# Designing a nanobody against a putative pre-16S rRNA nuclease

Target, a putative pre-16S rRNA nuclease from Candidatus Collierbacteria, or possibly one domain of it: MNHKSKIYLSLDPGLSQIGVAISHEGKLTEPLTTLESHDLINQIKVLIKKYHPDVIVIGEPNSGPIKDMALVLHDEIKSVFSREIVLHPEDLSSQEATQKMVEGGMAKQRRQEGNHAAAAALILQDYLDIKS

Starting nanobody, numbered sequentially along the chain: QVQLVESGGGLVQVGGSLRLSCVVSGSYSDDNMIGWYRQAPGKRREMVADIFDDGGPYYAGSVKGRFTISRDNAKKTSYLQMNNVKPEDTGVYYCRLLFDKEYWGQGTQVTVSS

Predicted starting complex, target first:
């Protein structure tokens, strides 16, 4: 009968990379890492084993190819994770920033892990603000 | 093929205890989750508890503090210890293994009588 603080992971899907952020007890959101879109589900399983999340939050834009990827990712994660999975809608400004980073074909130094993971942290913070 | 067999169900008095077991056979990866679900007559199947292969149990609010999930990976077995049972705990209890898709057992009946 252990009371345990909730651990949240968020995923910001993209065409080549997926940003990841984490929050313990729904408090400070922190960028965590960036995953490669190939073999993605196995990389997510590594994070699930390492952090034992209680909730996985997936950023979902209103439309477009990234929305389709978010829906597919949701179904794939359900095959390996039995706790709560949330598709969280992105607002227009967050969606525009995320889309520009993905579609712009940014230089390697601009695609550094902090940019993608920071977007995942913003998504997670938005989810937590609404939930509280 | 992966198979799950639940056992330990039966009749139990209100306030009593019962221990369910789930034996998993076949090949599956180490990175997995085992869960216990239940279905009362006329209701949807609901999660009771789950646990990762290396620990970290989680409980539905209705059973937290009364039920304990555990597993013995060497025996490929999960246990659900049910204490202080209530009439609303009556139902068919199913074991679920999740590692690449979901695998279910056939269920074991638990009936709580007053």
């Amino acid at each position: 009968m252990n009371h345990k603080s909730k651990i949240y992971l968020s995923l910001d899907p993209g065409l080549s990379q997926i940003g990841v952020a984490i929050s313990h007890e729904g408090k400070l959101t922190e960028p965590l890492t960036t995953l490669e879109s190939h073999d993605l589900i196995n990389q997510i399983k590594v994070l699930i084993k390492k952090y034992h999340p209680d909730v996985i939050v997936i950023g979902e834009p209103n439309s477009g190819p990234i929305k389709d990827m978010a829906l597919v990712l949701h179904d794939e994660i359900k095959s390996v994770f039995s706790r709560e999975i949330v598709l969280h809608p992105e607002d227009l400004s967050s969606q525009e920033a995320t889309q520009k980073m993905v579609e712009g074909g940014m230089a390697k130094q601009r695609r550094q892990e902090g940019n993608h993971a920071a977007a995942a942290a913003l998504i997670l913070q938005d989810y937590l603000d609404i939930k509280s | 093929q992966v198979q799950l067999v639940e056992s330990g169900g039966g009749l139990v008095q209100v306030g009593g205890s019962l221990r369910l077991s789930c034996v998993v056979s076949g090949s599956y990866s180490d990175d997995n989750m085992i869960g216990w679900y239940r279905q009362a007559p006329g209701k949807r199947r609901e999660m009771v508890a789950d646990i990762f292969d290396d620990g970290g149990p989680y409980y539905a609010g209705s059973v937290k503090g009364r039920f304990t999930i555990s597993r013995d990976n060497a025996k490929k077995t999960s246990y659900l210890q049910m204490n202080n049972v209530k009439p609303e705990d009556t139902g068919v209890y199913y074991c679920r293994l999740l590692f690449d898709k979901e695998y279910w057992g056939q269920g074991t009946q638990v009936t709580v009588s007053s």

All structures and outcomes here are computed predictions, and none has been measured.

Mutant 1. In the binder's CDR2, we change phenylalanine 52 to tyrosine and tyrosine 58 to asparagine. Phe52 rests against the target's Ile48, His52 and Arg83, and Tyr58 also leans on Arg83. The mutant is predicted to bind about as well as the starting design, which we keep. Both positions retain their partners, Tyr52 adds a hydrogen bond to the backbone of target Pro53, and binder Asp100 gains a salt bridge with target Lys45. Extra contacts evidently need not bring a net gain.

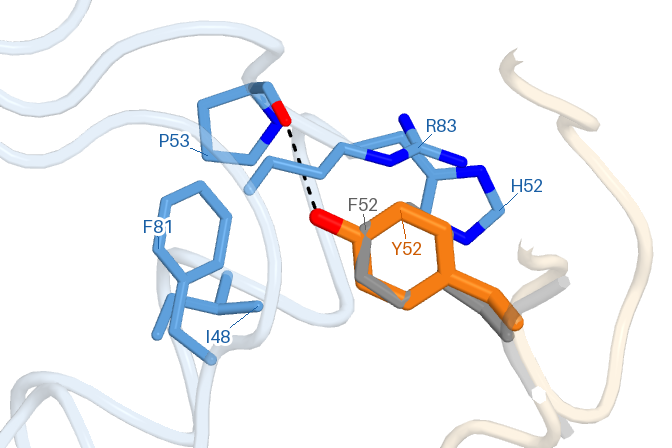
Phenylalanine 52 to tyrosine near target Ile48, His52, Pro53 and Arg83, with the old side chain gray, the new one orange and target residues blue. Each close-up shows one of several predicted models, with close polar atoms joined by dashes; the description keeps to bonds found in a majority of the models.

Mutant 2. Phenylalanine 52 to tyrosine now comes with glycine 56 to aspartate. Gly56, also in CDR2, hydrogen-bonds through its backbone to target Arg83. This pair is predicted to bind worse, so the starting design stays. The nanobody cannot be placed reliably on the target. Tyr52 was accommodated in mutant 1, which suggests that Asp56 or the combination is unfavorable in this background.

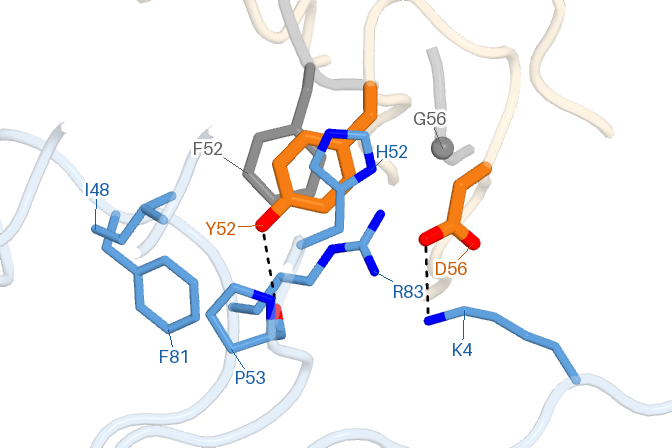
Phenylalanine 52 to tyrosine and glycine 56 to aspartate, near target Lys4, His52 and Arg83.

Mutant 3. We change aspartate 30 to serine in CDR1, along with tyrosine 58 to asparagine. Asp30 has no lasting contact with the target, while Tyr58 lies against its Arg83. Predicted binding is far better, and this becomes the best design so far, with both changes carried forward. Ser30 makes no stable contact either, and the smaller Asn58 still meets Arg83, so the contacts do not explain the gain. Asn58 came with no gain in mutant 1, which points tentatively toward Ser30 or the pairing.

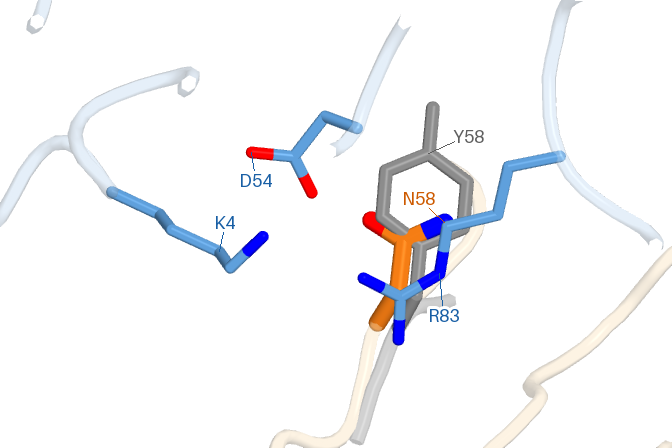
Tyrosine 58 to asparagine, with target Lys4, Asp54 and Arg83.

Mutant 4. The changes are aspartate 53 to serine and aspartate 54 to asparagine in CDR2, and phenylalanine 99 to tyrosine in CDR3. Binder Asp53 forms a salt bridge with target Lys49, binder Asp54 touches that lysine and hydrogen-bonds to target His52, and Phe99 grazes target Ser79. The mutant is predicted to bind far worse than mutant 3 and is dropped. No dependable binding mode emerges. Removing two negative charges beside a lysine is a plausible cause, though Tyr99 may contribute.

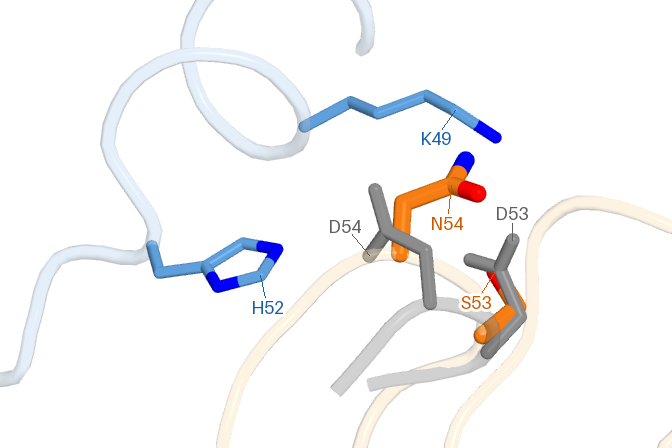
Aspartate 53 to serine and aspartate 54 to asparagine, overlaid on the earlier pose beside target Lys49 and His52.

Mutant 5. Next come methionine 33 to leucine in CDR1, and leucine 98 to asparagine and aspartate 100 to threonine in CDR3. Met33 contacts the target from Phe81 to Arg83, Leu98 covers Ser79 to Ser82, and Asp100 shares a backbone hydrogen bond with Ser79. The prediction is for far worse binding, and mutant 3 stands. The complex has no well-defined arrangement. Polar asparagine may be a poor substitute for leucine against target Val80 and Phe81, but the three effects cannot be separated.

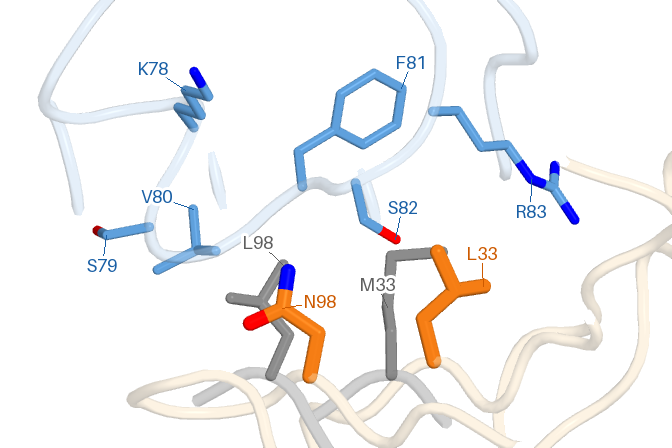
Leucine 98 to asparagine and methionine 33 to leucine, along target Lys78 to Arg83.

Mutant 6. We try glycine 55 to alanine, leucine 98 to tyrosine and aspartate 100 to asparagine. Gly55, in CDR2, only brushes target His52, while Leu98 and Asp100 meet the target stretch beginning at Ser79. This mutant is also predicted to bind far worse and is set aside. Its position on the target is uncertain. Tyrosine may be too bulky at 98, although mutants 5 and 6 also share the loss of Asp100.

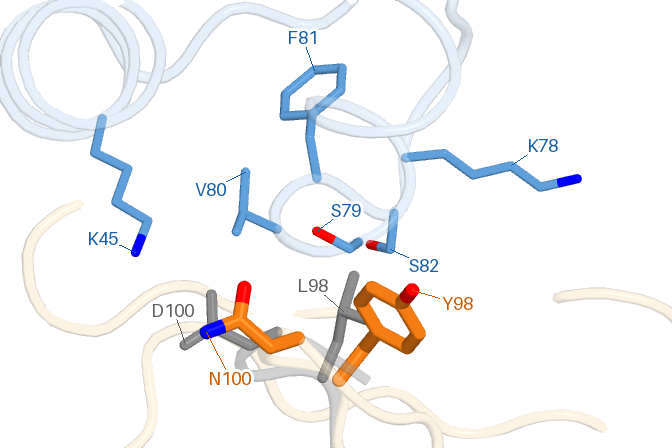
Leucine 98 to tyrosine and aspartate 100 to asparagine, superposed on the earlier pose near target Lys45 and Lys78 to Ser82.

Mutant 7. Phenylalanine 52 to tyrosine joins leucine 98 to isoleucine and glutamate 102 to asparagine. Phe52 now touches target Ile48, His52, Phe81 and Arg83, Leu98 spans target Ser79 to Ser82, and Glu102, in CDR3, has no regular partner. The result is predicted to bind better, and all three changes enter the best design so far. Tyr52 again hydrogen-bonds to the backbone of target Pro53, Ile98 sits against Phe81 and Ser82, and Asn102 remains unengaged. Binder Asp53 trades its salt bridge with Lys49 for a hydrogen bond to target His52, Asp31 and Phe99 settle against Lys49 and Ile48 respectively, and Met33 leaves Phe81 and Ser82. The gain may come from this overall resettling, since Tyr52 brought no improvement in earlier pairings.

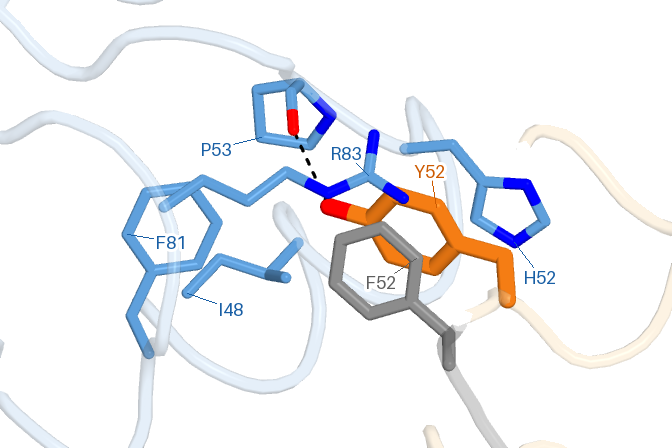
Phenylalanine 52 to tyrosine among target Ile48, His52, Pro53, Phe81 and Arg83.

Mutant 8. We change methionine 33 to glutamine, tyrosine 52 to glutamine and phenylalanine 99 to glutamate. Met33 touches target Arg83, Tyr52 lies among target Ile48, His52, Pro53 and Arg83, and Phe99 rests on Ile48 and Lys49. Binding is predicted to be far worse, leaving mutant 7 in place. No convincing complex is found. Both rings that cover Ile48 give way to polar side chains, which probably costs hydrophobic packing.

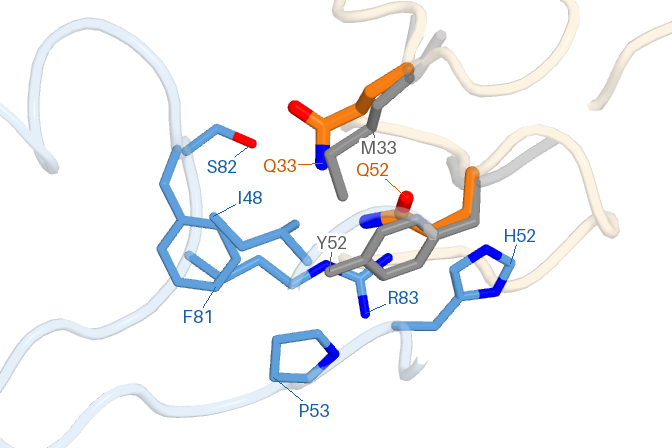
Tyrosine 52 to glutamine and methionine 33 to glutamine, overlaid on the earlier pose near target Ile48, His52 and Arg83.

Mutant 9. The changes are aspartate 31 to tyrosine in CDR1 and glycine 56 to tyrosine. Asp31 forms a salt bridge with target Lys49, and Gly56 bonds through its backbone to target Arg83. The mutant is predicted to bind far worse and is discarded. Tyr56 keeps the backbone bond and reaches target Lys4, but Tyr31 finds no stable partner. Binder Asp50, Tyr52 and Phe99 also lose packing against Arg83, Ile48 and Lys49 respectively. The missing salt bridge is a likely contributor.

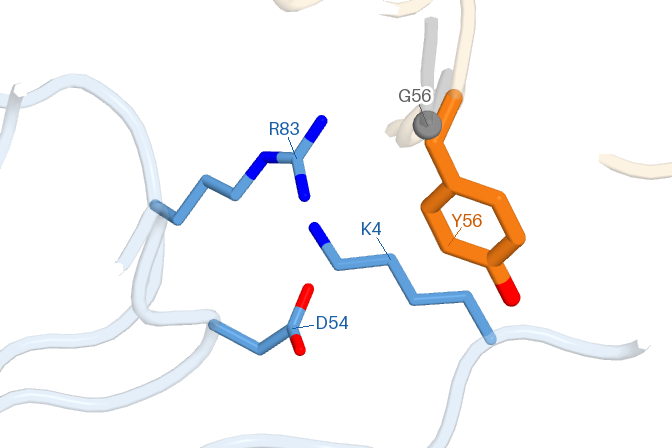
Glycine 56 to tyrosine, with target Lys4, Asp54 and Arg83.

Mutant 10. We pair tyrosine 52 to serine with phenylalanine 99 to aspartate. Both rings touch target Ile48, and Tyr52 also bonds to the backbone of target Pro53. Far worse binding is predicted, so we stay with mutant 7. The nanobody's placement is unresolved. Short polar side chains presumably cannot fill the space the rings occupied, even if aspartate could complement target Lys49.

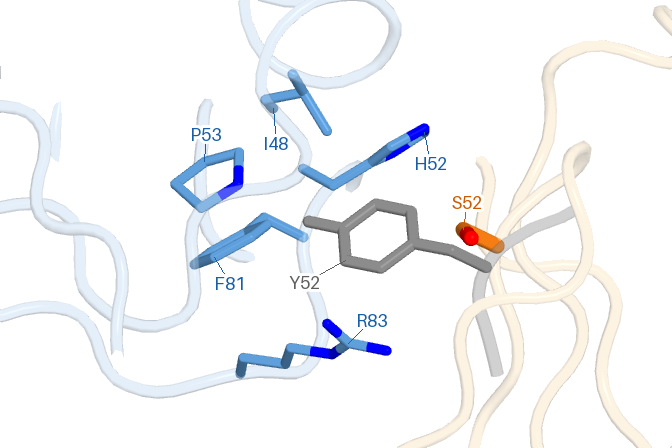
Tyrosine 52 to serine, with target Ile48, His52, Pro53, Phe81 and Arg83.

Mutant 11. Two CDR2 neighbors change, glycine 56 to alanine and proline 57 to leucine. Gly56 has its backbone bond to target Arg83, which Pro57 contacts only lightly. The pair is predicted to bind far worse and is not kept. There is no trustworthy structure to inspect. Proline restricts the backbone, so losing it may disturb the loop, whereas position 56 held its bond even as tyrosine in mutant 9.

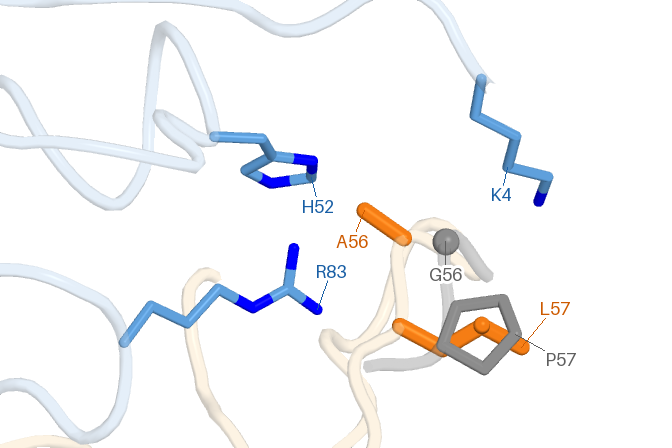
Glycine 56 to alanine and proline 57 to leucine, superposed on the earlier pose near target Lys4, His52 and Arg83.

Mutant 12. Glycine 56 to aspartate returns, with lysine 101 to alanine in CDR3. Gly56 offers target Arg83 its backbone bond, and Lys101 just skims target Ser79. This mutant is predicted to bind better and becomes the best design so far, carrying both changes. Asp56 keeps the bond and adds salt bridges to target Lys4 and Arg83, despite lying near the like-charged target Asp54. Ala101 still only skims Ser79. The salt bridges may help, as may removing a positive charge near this basic surface. Since Asp56 was part of a worse prediction in mutant 2, any benefit appears to depend on the surrounding sequence.

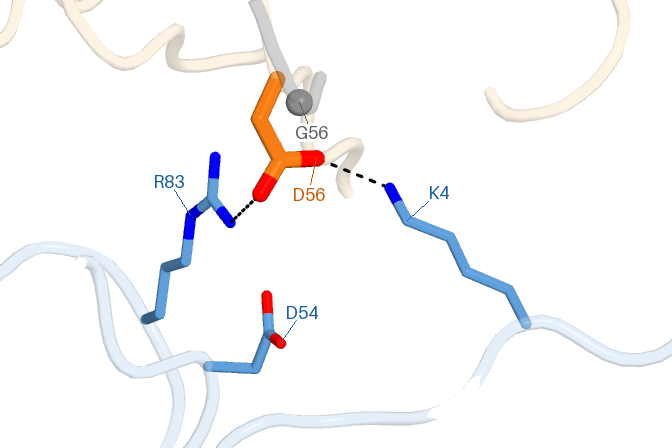
Glycine 56 to aspartate beside target Lys4, Asp54 and Arg83.

Mutant 13. We change aspartate 31 to serine, aspartate 54 to tyrosine and phenylalanine 99 to tyrosine. Asp31 pairs with target Lys49, binder Asp54 hydrogen-bonds to target His52, and Phe99 lies on target Ile48 and Lys49 with a backbone bond to Lys45. Predicted binding is far worse, and mutant 12 is retained. Ser31 loses its hold, Tyr54 touches His52 without the hydrogen bond, and Tyr99 only brushes target Ser79 and Val80. Binder Asp53 also loses its bond to His52. New contacts elsewhere, including a salt bridge from binder Asp100 to Lys45, apparently cannot compensate.

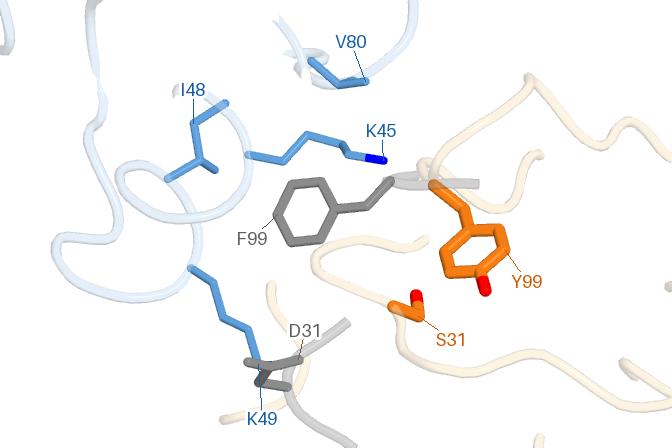
Phenylalanine 99 to tyrosine and aspartate 31 to serine, with target Lys45, Ile48, Lys49 and Val80.

Mutant 14. Here the changes are aspartate 31 to glutamate, aspartate 50 to valine and arginine 96 to threonine. Asp31 pairs with target Lys49. Asp50, in CDR2, hydrogen-bonds to target Ser82 and forms a salt bridge with Arg83, while Arg96, in CDR3, bonds to the backbone of target Ser79. The mutant is predicted to bind far worse and is left behind. It cannot be positioned with confidence. Valine can make neither of Asp50's polar interactions, a likely cost, though the other changes may matter too.

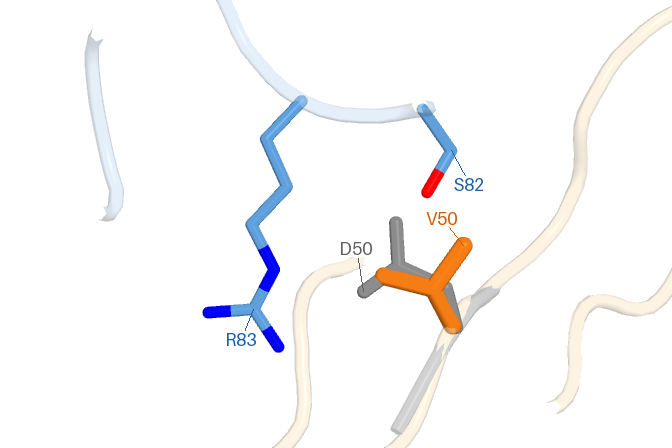
Aspartate 50 to valine, overlaid on the earlier pose beside target Ser82 and Arg83.

Mutant 15. We try aspartate 50 to asparagine and aspartate 53 to glutamate. Asp50 engages target Ser82 and Arg83, and binder Asp53 hydrogen-bonds to target His52. Although both changes are conservative, the prediction is for far worse binding, and neither is kept. The binding mode is again unclear. Asparagine preserves shape but not charge, so together with mutant 14 this suggests that the salt bridge to Arg83 matters. The longer Glu53 could also fit poorly.

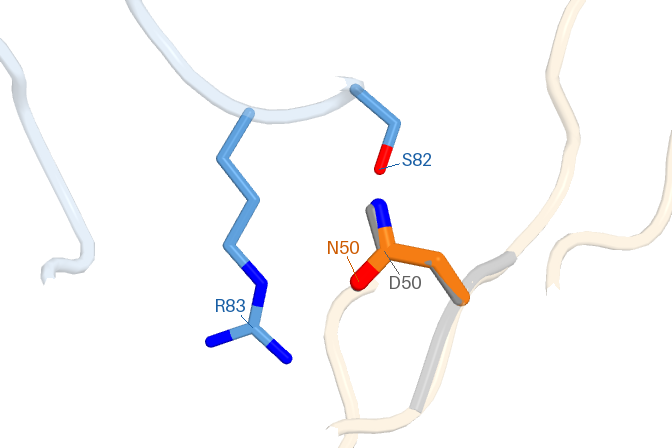
Aspartate 50 to asparagine, superposed on the earlier pose beside target Ser82 and Arg83.

Mutant 16. The changes are methionine 33 to threonine, tyrosine 52 to aspartate and phenylalanine 99 to glutamate. Met33 and Tyr52 both contact target Arg83, and Tyr52 and Phe99 both cover target Ile48. This mutant is predicted to bind far worse, so mutant 12 stays. No reliable complex results. As in mutants 8 and 10, both rings are gone, and acids near basic target residues seem unable to replace their packing.

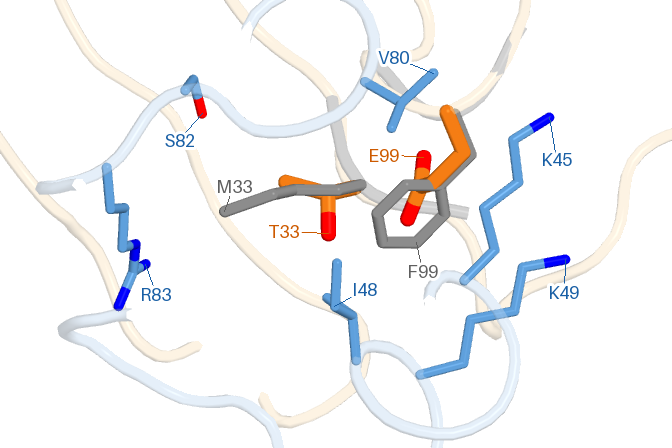
Phenylalanine 99 to glutamate and methionine 33 to threonine, overlaid on the earlier pose near target Lys45, Ile48, Lys49 and Arg83.

The best design overall is mutant 12, which has a confidently modelled interface and is predicted to bind far better than the start. It carries Ser30, Tyr52, Asp56, Asn58, Ile98, Ala101 and Asn102.

Final sequence: QVQLVESGGGLVQVGGSLRLSCVVSGSYSSDNMIGWYRQAPGKRREMVADIYDDGDPNYAGSVKGRFTISRDNAKKTSYLQMNNVKPEDTGVYYCRLIFDANYWGQGTQVTVSS

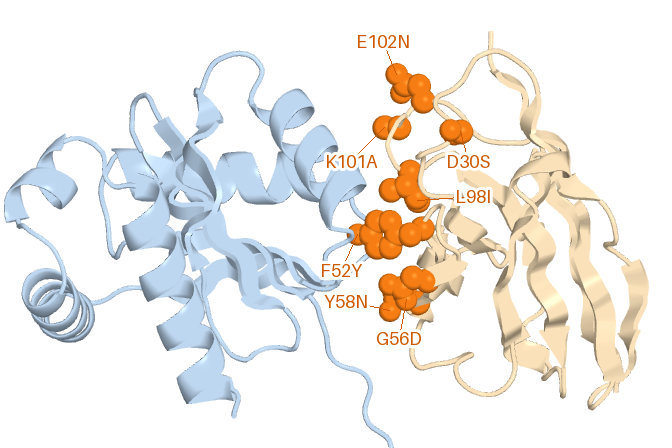
The final complex, with the target pale blue, the binder pale orange and the side chains that differ from the start as orange spheres.

Against this target, the predictions favor well-placed acids around a hydrophobic center. Binder Asp31 pairs with target Lys49, Asp50 with Ser82 and Arg83, and binder Asp53 and Asp54 with target His52. In a suitable background, Asp56 bridges target Lys4 and Arg83. Aromatic rings at binder positions 52 and 99 cover target Ile48, with phenylalanine preferred at 99, and leucine or isoleucine at 98 suits the stretch around target Phe81. Binder Met33 and Asn58 flank Arg83, and Arg96 holds the backbone of Ser79.

The predictions weigh against making both rings polar, removing the charge at 31 or 50, placing asparagine or tyrosine at 98, and probably replacing Pro57. Every mutant combines changes, so these preferences for single positions remain inferences.